# An antibody Fv against IscA from Aneurinibacillus migulanus

## The starting design and its pose

The target is IscA, an iron-binding protein of Fe-S cluster assembly. The structures and binding outcomes described here are all computed, not measured.

Target sequence: MNITVTEMAAAELEKIFVPDDMALRIDAELAGCCTWTLTVKIIPDELRRNDTVILKENMWFYIDHFTKKYIGEEIVLDFDSSTGYTLSNTDNIFICIT

Starting Fv: VH: QVQLVQSGAEVKKPGSSVKVSCKASGGTSSNSGISWVRQAPGQGLEWMGGIIPKVGITNYAQKFQGRVTITADESTSTAYMELSSLRSEDTAVYYCARLDIKKSPDSPHGYEVDLIWGQGTTVTVSS VL: QSALTQPASVSASPGQSITISCTGTSSNIGGYNYVSWYQQHPGKAPKLLIFDVNKLASGVSHRFSGSKSGNTASLTISGLQAEDEADYYCASADDDGGVVFGTGTKVTVL

The predicted pose of the binder on its target:
């Protein structure tokens, strides 16, 4: 799995307080957004069993198997002050990101 | 652009089942869910359930739990909704819907969102 | 699951502004920022106008705007035009991970 973190996304993610024993979890969950799709959260969390663990831009990411299947193997994480976070892969753009 | 094409109208007897198809054509594949929404004559919209084909997760509105089954076949880009134990109250137009999201640097959000609807399938339940 | 409450009808003259309310509970509108609005003309499929409370869908006029306060969401149509005469539905995420629609509002342009 490969994550491209843009300069704007890295700067914004640095504002999140992450305790020393945690990392940034990218997590897809059921939330009924836009007639029905999954939401994606980026939150501090502890390591879980069978997480994919990635180091990018001096930040650690934890991604469970379910979320990895949903978002794909080659993702771009971006940020813009007007739209917030954007997650994309080759074929898809994911909305409902908090 | 993605188009959703649904199967044709059906006339059913009470107690039977109906299976409506929804085929996606054009555009690229999507990780977004496919939702099923119905509308009885002169009535409002009602969410029945949905499926996210990429991960195989389904969810059904409580009203339809036990009577509705939503499936998808990724190889044919087709979703299905089956409603069993039909009653006259199930007479409605049944729609499928799916998100279409594309990157748009000039838009206020950096992306543009639309919801693509099928043409609707009329199911009539009568004795 | 009770439908979200909307007024049955709203009417106004061309050029005026109208606001359609959509009232739910803490288990839907109050608990989530996943509110959407749909326009439906007779005999046609619905069309997405607003998602995520206040974001315009692709190609939708800036005459449409959305907001939310507590358990109530609102759709505002400014500069009312004849083609705005339609049925309007709100929808929200709920605690079951599903979607609940509003009862619908018929807008009449006088």
């Amino acid at each position: 799995m490969n994550i491209t973190v843009t300069e704007m996304a890295a700067a914004e993610l640095e504002k999140i307080f992450v305790p020393d024993d945690m990392a940034l979890r990218i997590d897809a969950e059921l939330a009924g957004c836009c007639t029905w799709t999954l939401t994606v959260k980026i939150i501090p969390d502890e390591l879980r069993r069978n997480d994919t663990v990635i180091l990018k831009e001096n930040m650690w990411f934890y991604i469970d198997h379910f979320t990895k299947k949903y978002i794909g193997e080659e993702i771009v994480l971006d940020f813009d002050s007007s739209t917030g976070y954007t997650l994309s892969n080759t074929d898809n753009i994911f909305i409902c990101i908090t | 652009q993605v188009q959703l094409v649904q199967s044709g109208a059906e006339v059913k007897k009470p107690g039977s089942s109906v299976k409506v198809s929804c085929k996606a054509s054009g555009g690229t594949s999507s990780n977004s869910g496919i939702s099923w929404v119905r509308q009885a004559p002169g009535q409002g919209l009602e969410w029945m359930g949905g499926i996210i084909p990429k991960v195989g997760i389904t969810n059904y509105a409580q009203k339809f739990q036990g009577r509705v089954t939503i499936t998808a076949d990724e190889s044919t880009s087709t979703a299905y909704m089956e409603l069993s134990s039909l009653r006259s109250e199930d007479t409605a137009v049944y729609y499928c819907a799916r998100l279409d999201i594309k990157k748009s640097p000039d838009s206020p959000h950096g992306y543009e969102v639309d919801l693509i609807w099928g043409q609707g399938t009329t199911v009539t339940v009568s004795s | 699951q009770s439908a979200l409450t909307q007024p049955a009808s709203v009417s106004a003259s061309p050029g005026q502004s109208i606001t359609i309310s959509c009232t739910g509970t803490s288990s839907n509108i109050g608990g989530y920022n996943y509110v959407s609005w749909y326009q439906q003309h007779p005999g046609k499929a619905p069309k997405l106008l607003i998602f995520d409370v206040n974001k315009l869908a692709s190609g939708v006029s800036h005459r449409f705007s959305g907001s939310k306060s507590g358990n109530t969401a609102s759709l505002t149509i400014s500069g009312l035009q004849a083609e705005d005469e339609a049925d309007y539905y709100c929808a929200s995420a709920d605690d079951d991970g599903g979607v609940v629609f509003g009862t619908g509002t018929k807008v009449t342009v006088l």

Numbering is sequential along each chain. Binder residues are labelled heavy or light; unlabelled residues belong to the target.

The Fv closes around the target's A31–T37 loop. Heavy L99, heavy L115 and light F51 lie against C34 or T35, while heavy W47, heavy N59 and light V99 meet W36. To one side, heavy V55 and I57 cover the helix bearing F66 and Y70. CDR-H3 lays heavy I101 and Y111 over strand residues I93 and I95.

Each mutant is built on the current lead and compared with it. Its edits carry forward only if it becomes the lead.

## The W36 loop and its surroundings

The first mutant combines heavy S30P and light G97S. Heavy S30 grazes N92, and the light G97 backbone hydrogen-bonds to W36. The variant is predicted to be affinity-lowering. The proline reaches I93, but the W36 bond disappears and heavy N31 loses its hold on N92. Either loss could be responsible.

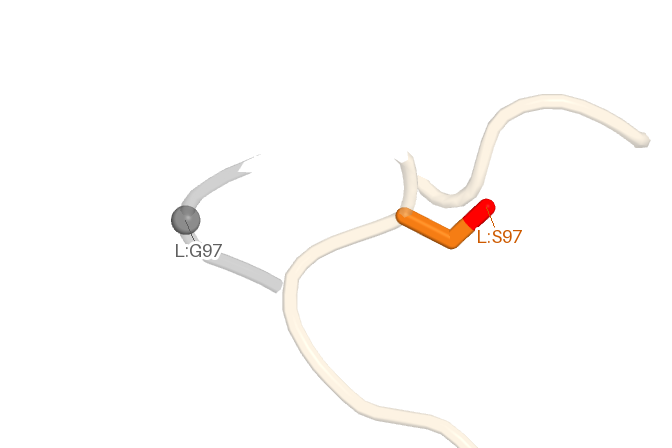
Light G97S, with the old binder laid onto the new pose and no target residue near enough to draw (in close-ups, old side chains are gray, new ones orange and target residues blue). Each close-up shows one of several predicted models, with close polar atoms joined by dashes; the text counts only contacts that most of the models share.

Heavy G33P, G110S and L115D come next. The glycines lie at the fringe of W36/T37 and T83, respectively, and the leucine rests on T35. The computed outcome for engagement of the target is a loss. The proline and serine make closer contact, but the aspartate leaves T35 and heavy N31 loses hydrogen bonds to Y70 and N92. Putting charge in place of a packed leucine may contribute.

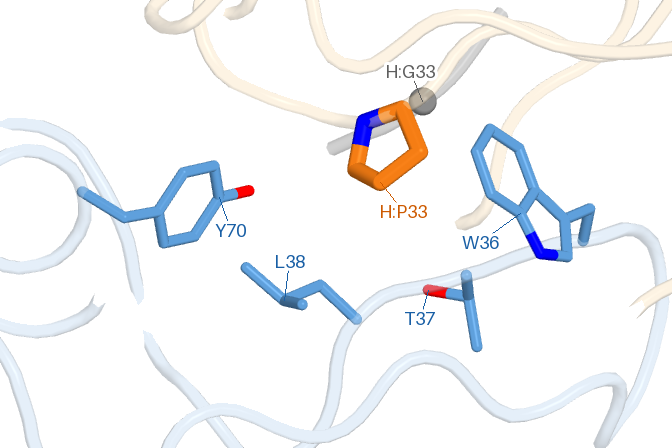
Heavy G33P beside target W36, T37, L38 and Y70.

Heavy S107T changes a residue with no lasting target contact, while light V99L changes one lying against G32, T35 and W36. The pair is predicted to strengthen binding and becomes the current lead. Light L99 keeps T35 and W36, heavy T107 stays clear of the target, and heavy H109 moves from T83 to D80. The larger leucine may fit the loop better, though the contacts offer no clear explanation.

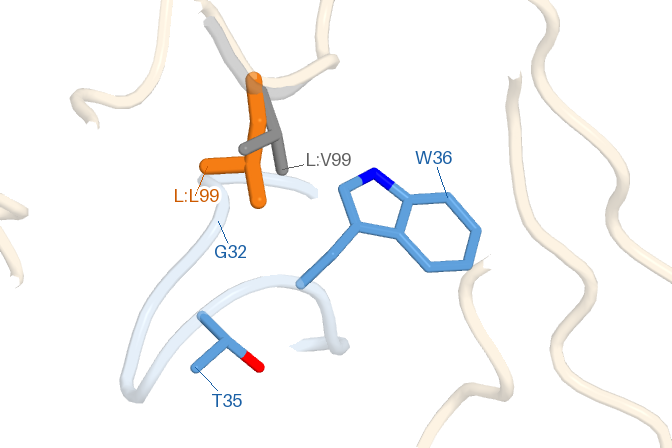
Light V99L beside target G32, T35 and W36.

Light G97D, alone, replaces the glycine whose backbone bonds to W36. Should the binder carry it, affinity is expected to fall. The aspartate finds no partner and light L99 loses W36, despite new light-chain contacts at C34. Since serine also lost the bond, this turn may depend on glycine's small size or backbone freedom.

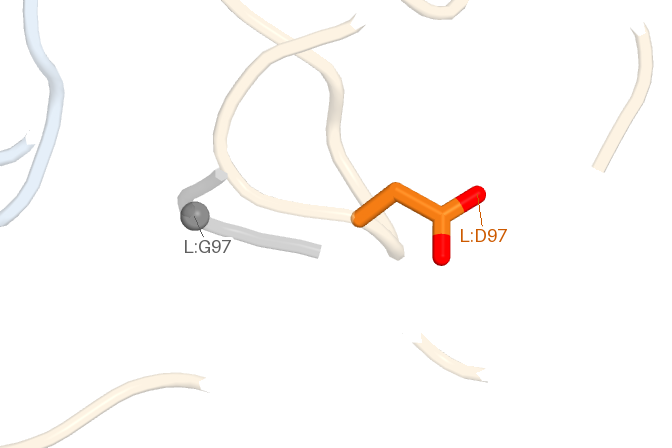
Light G97D, with the old binder laid onto the new pose and no target residue in drawing range.

## The F66–Y70 helix and the heavy-chain loops

The next mutant joins heavy V55L and L115M to light G97D. The valine covers F66, K69 and Y70, the leucine contacts T35, and the glycine bonds to W36. Modelled affinity worsens sharply. The methionine touches C34 and T35, but heavy L55 retains only Y70, and light L99 loses T35 and W36. Poorer helix coverage probably adds to the cost of light G97D.

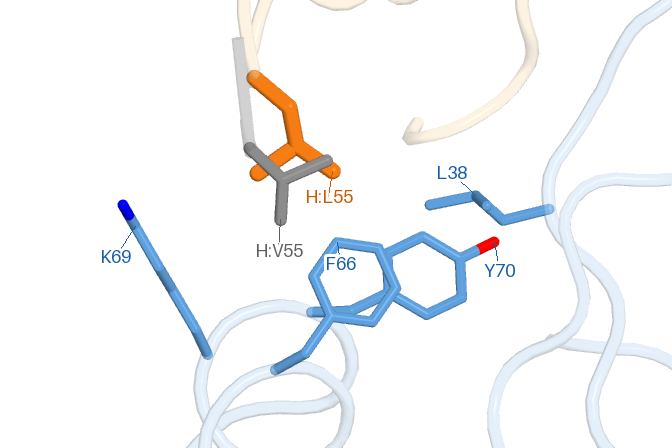
Heavy V55L beside target L38, F66, K69 and Y70.

Heavy G50E and G110L replace glycines that only brush W36 and T83, respectively. This variant is predicted to be affinity-lowering. The leucine settles against T83, while the glutamate remains marginal to W36. The contacts do not explain the decline, although an unpaired charge near the tryptophan could be costly.

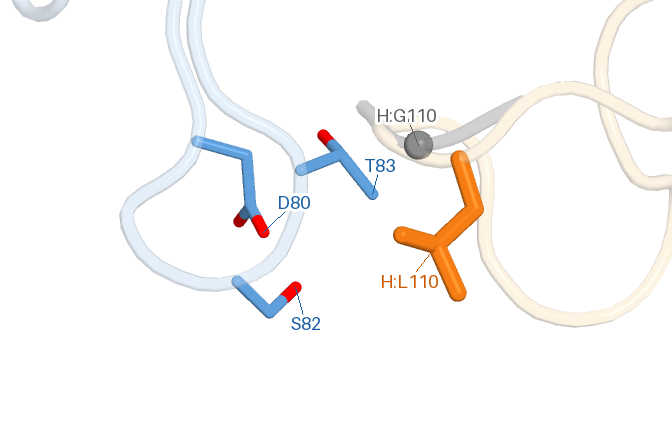
Heavy G110L beside target D80, S82 and T83.

Heavy N31E, G33P and I52L are made together. The asparagine hydrogen-bonds with Y70, the glycine skirts W36 and T37, and the isoleucine spans W36, T37, L38 and Y70. The predicted outcome for engagement is a large loss. No reliable pose emerges, so the new contacts are unknown and the cause cannot be assigned.

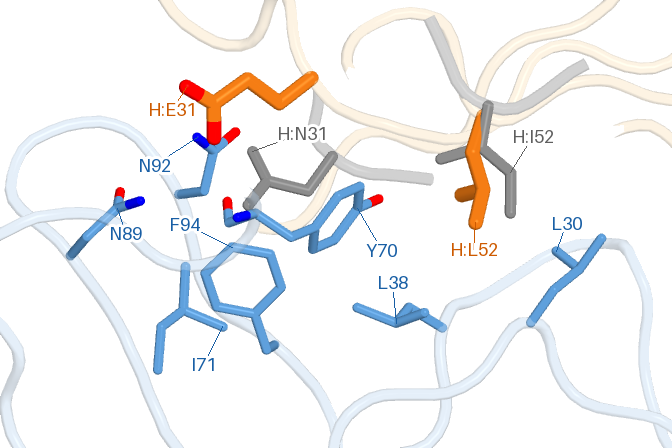
Heavy N31E and I52L with target residues including L38, Y70, N92 and F94.

## The base of CDR-H3

Heavy L99R replaces the leucine lying against C34 and T37. It is predicted to weaken binding greatly. The arginine contacts T35 without forming a hydrogen bond to the target, and light L99 slips from T35 and W36 to C34. In this setting, the charge seems to enter the interface without polar compensation.

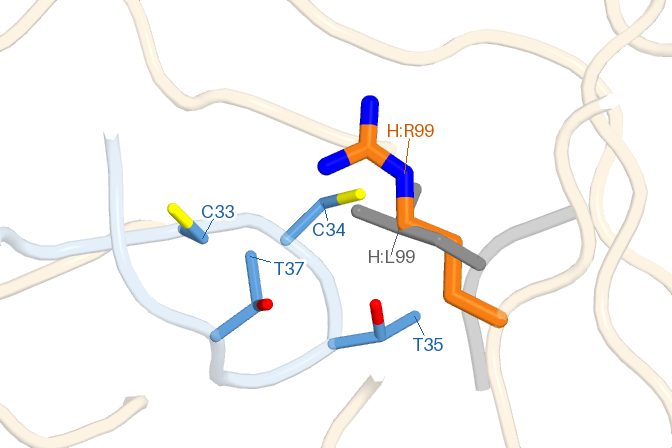
Heavy L99R beside target C33, C34, T35 and T37.

Heavy G33P and L99P accompany light G97D, altering residues near W36/T37, against C34/T37 and bonded to W36, respectively. With all three, affinity is expected to fall steeply. The pose is too uncertain to read contacts from. Prolines restrict the backbone and remove its NH donor, which could distort these loops.

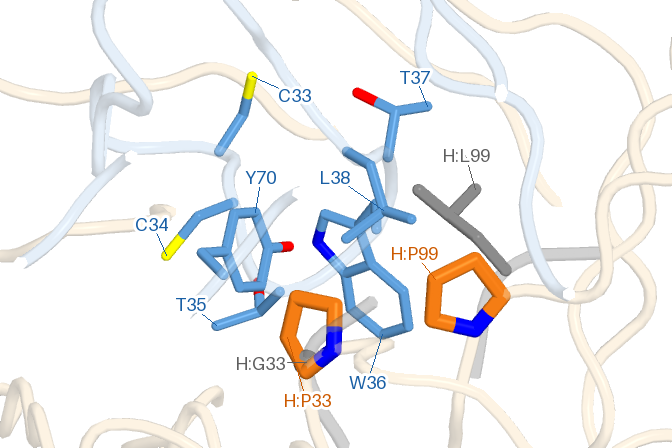
Heavy L99P and G33P with target C33–L38 and Y70.

Heavy T107S restores the starting serine at a position away from the target, and heavy L115K replaces the leucine on T35. Computed affinity is much worse. Neither new residue holds a contact; heavy L99 also loses T37, and light L99 loses W36. Lysine is the likelier cause, since aspartate here also gave up T35, but the edits are not separated.

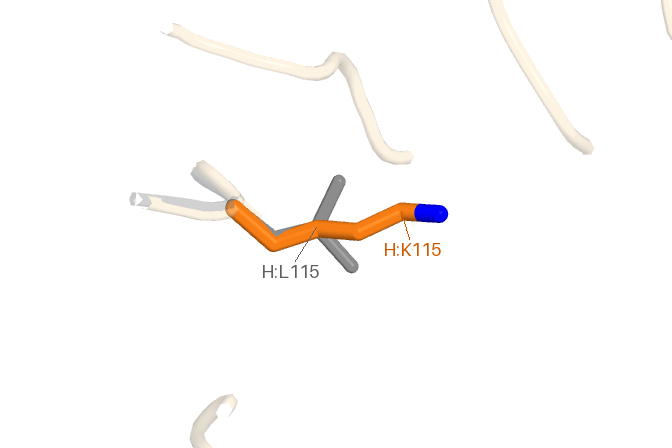
Heavy L115K, with the old binder laid onto the new pose and no target residue close enough to show.

## The I93–I95 strand and the light-chain rim

Heavy I101L and light F51L change an isoleucine on F94, I95 and C96 and a phenylalanine on C34. The variant is predicted to be strongly affinity-lowering. Heavy L101 shifts to I93 and I95, light L51 only skims C33 and C34, and light L99 loses W36. Both replacements remain hydrophobic, so shape probably matters at one or both sites.

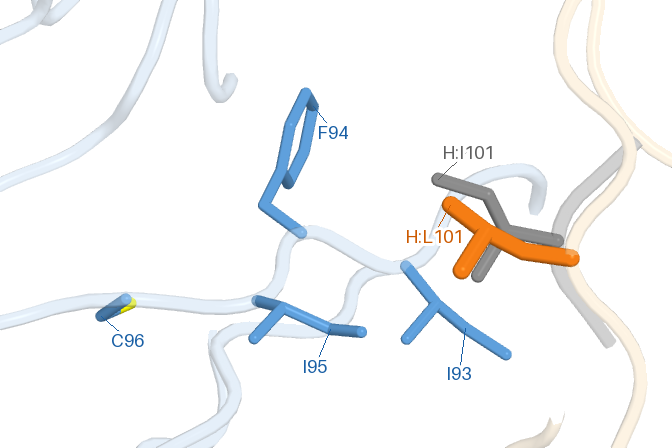
Heavy I101L beside target I93, F94, I95 and C96.

Heavy K54R is combined with light A93T and G97D. The lysine rests on Y70, the alanine grazes G32, and the glycine bonds to W36. The modelled outcome for engagement is a loss. The arginine and threonine hydrogen-bond to the backbones of K69 and G32, respectively, but the W36 bond vanishes. Light G97D, unfavorable alone, may mask any benefit.

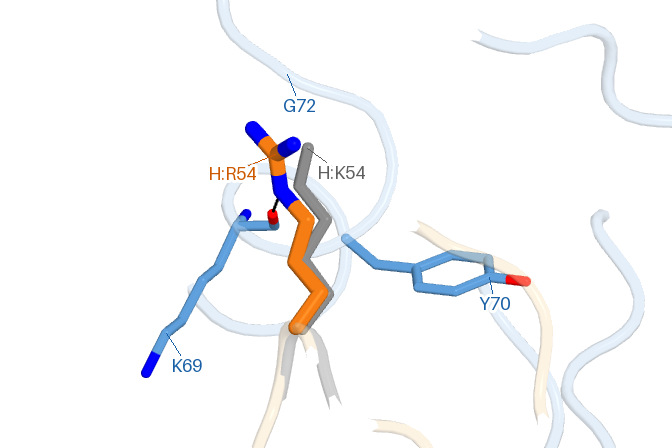
Heavy K54R beside target K69, Y70 and G72.

Heavy L99R returns with heavy K103R and light A93D. The leucine contacts C34 and T37, while the lysine and alanine lie just at the edge of F94 and G32. The combination is predicted to strengthen binding and becomes the current lead. Heavy R99 hydrogen-bonds to T37, heavy R103 bonds to T86 and rests on I93, and light D93 bonds to the G32 backbone.

Because heavy L99R alone was strongly unfavorable, the gain evidently needs at least one companion edit. These may seat the target so that the arginine finds a partner, and light D93 may offset its charge.

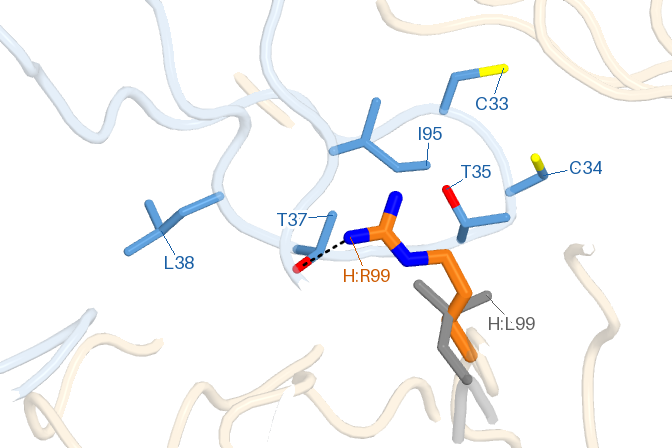
Heavy L99R with target C33, C34, T35, T37, L38 and I95.

Heavy S29L, R99S and I101V alter a serine bordering D91 and N92, the arginine bonded to T37, and the isoleucine on I93 and I95. Should the binder carry them, its predicted affinity drops sharply. The leucine makes no lasting contact, the serine hardly reaches T37, and the valine loses I95. The shortened CDR-H3 side chains probably leave the interface underfilled.

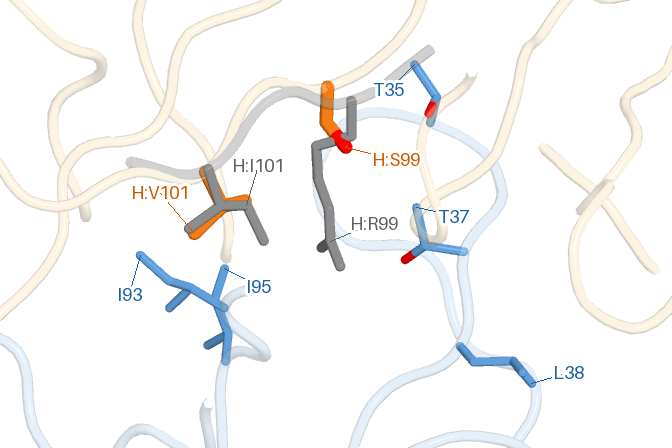
Heavy R99S and I101V with target T35, T37, L38, I93 and I95.

Heavy R103W is tested with light S36E and L99F. The arginine engages T86 and I93, and both light-chain residues sit marginally against C34. Computed affinity worsens greatly. The pose shifts: the tryptophan covers S88 and I93 without the T86 bond, the glutamate has no partner, and the phenylalanine only brushes W36. Heavy H109 also loses D78. Added bulk or unpaired charge may displace the target.

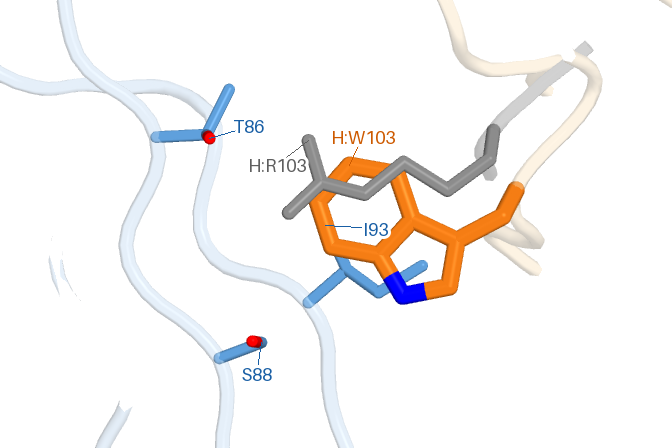
Heavy R103W beside target T86, S88 and I93.

Heavy I34L and I101H replace one isoleucine that is out of contact and another that covers I93 and I95. The variant is predicted to be affinity-lowering. The leucine stays out of contact, while the histidine keeps both neighbors and bonds to the I93 backbone. However, the pose moves, and heavy W47 and I52 lose W36. That rearrangement may outweigh the new bond.

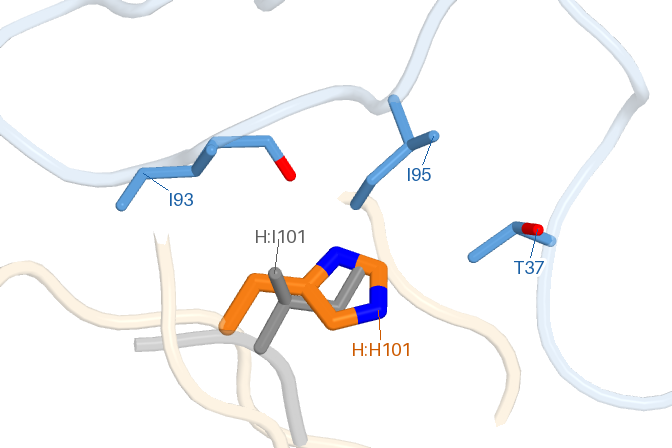
Heavy I101H beside target T37, I93 and I95.

## CDR-H3 beside C33–T35

Heavy A97H enlarges an alanine that has no persistent target contact. The predicted outcome for engagement is an improvement, and this mutant becomes the current lead. The histidine reaches T35 and heavy R99 adds a hydrogen bond to the C33 backbone, although heavy W47 loses W36. The ring probably fills space beside the loop and helps position it against the arginine.

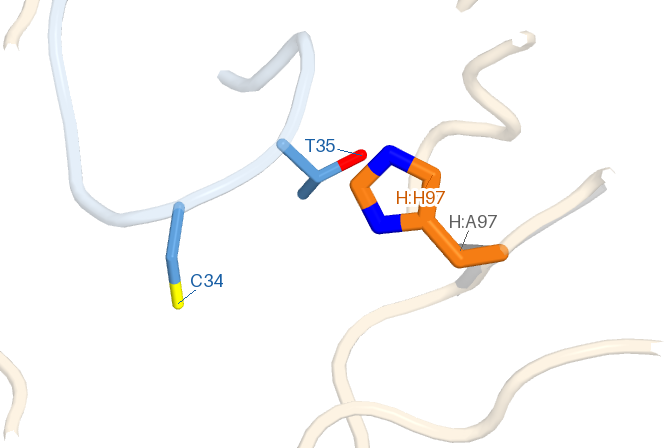
Heavy A97H beside target C34 and T35.

Heavy R99G and L115N replace the arginine bonded to C33 and T37 and the leucine now lying on C34. The pair is predicted to weaken binding greatly. The glycine forms a backbone bond with T35, but the arginine's bonds are gone and the asparagine scarcely meets T35. Light L48 also loses C34. The loop likely loses both polar anchoring and hydrophobic cover.

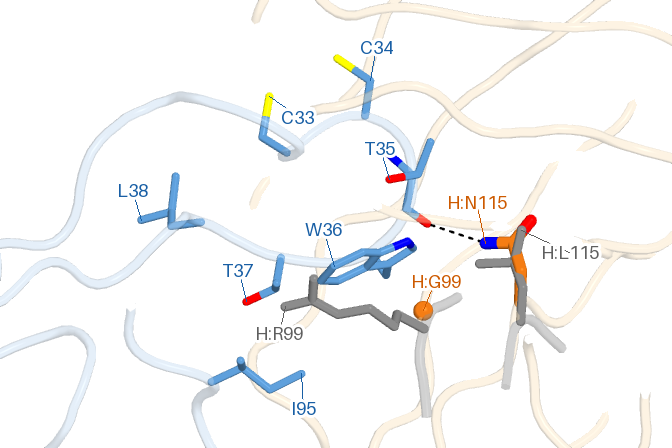
Heavy R99G and L115N with target C33–L38 and I95.

## What the target wants from a binder

The best design carries heavy A97H, L99R, K103R and S107T with light A93D and V99L. It is predicted to bind far better than the start, and its interface is modelled with confidence.

Final Fv: VH: QVQLVQSGAEVKKPGSSVKVSCKASGGTSSNSGISWVRQAPGQGLEWMGGIIPKVGITNYAQKFQGRVTITADESTSTAYMELSSLRSEDTAVYYCHRRDIKRSPDTPHGYEVDLIWGQGTTVTVSS VL: QSALTQPASVSASPGQSITISCTGTSSNIGGYNYVSWYQQHPGKAPKLLIFDVNKLASGVSHRFSGSKSGNTASLTISGLQAEDEADYYCASDDDDGGLVFGTGTKVTVL

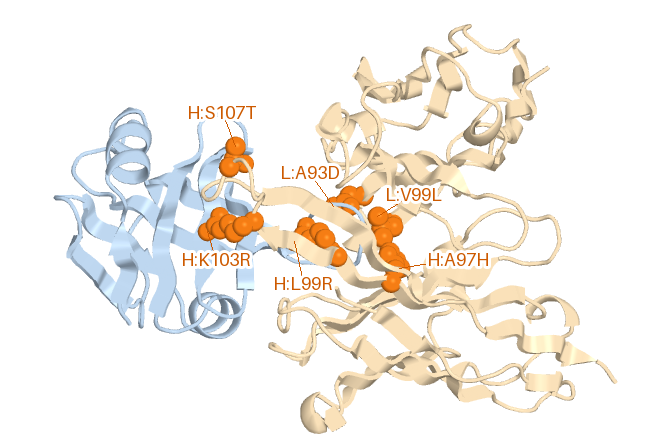
The final complex, with the target pale blue, the binder pale orange and side chains that differ from the start as orange spheres.

The predictions favor enclosing the G32–T37 loop with fitted side chains and well-placed hydrogen bonds. Heavy H97, the only edit to help on its own, contacts T35. Heavy L115 and light L48, F51 and L99 give the cysteines nonpolar cover. Heavy R99 bonds to C33 and T37, and light D93 to G32, but this arginine is favored only in the set that includes light D93 and heavy R103.

On the flanks, the models favor keeping branched hydrophobic residues: heavy I52, V55 and I57 over W36 and the helix, and heavy I101 over I93 and I95. Polar groups secure the edges, with heavy N31 bonding to Y70 and N92, heavy R103 now to S88, heavy H109 to D78 and heavy Y111 to T83.

The predictions argue against replacing light G97. They also disfavor every mutant with proline at heavy 33, a replacement for heavy I101 or L115, or a shortened heavy R99, although those edits were always accompanied by others. An added hydrogen bond is not enough for a predicted gain when the surrounding fit is lost.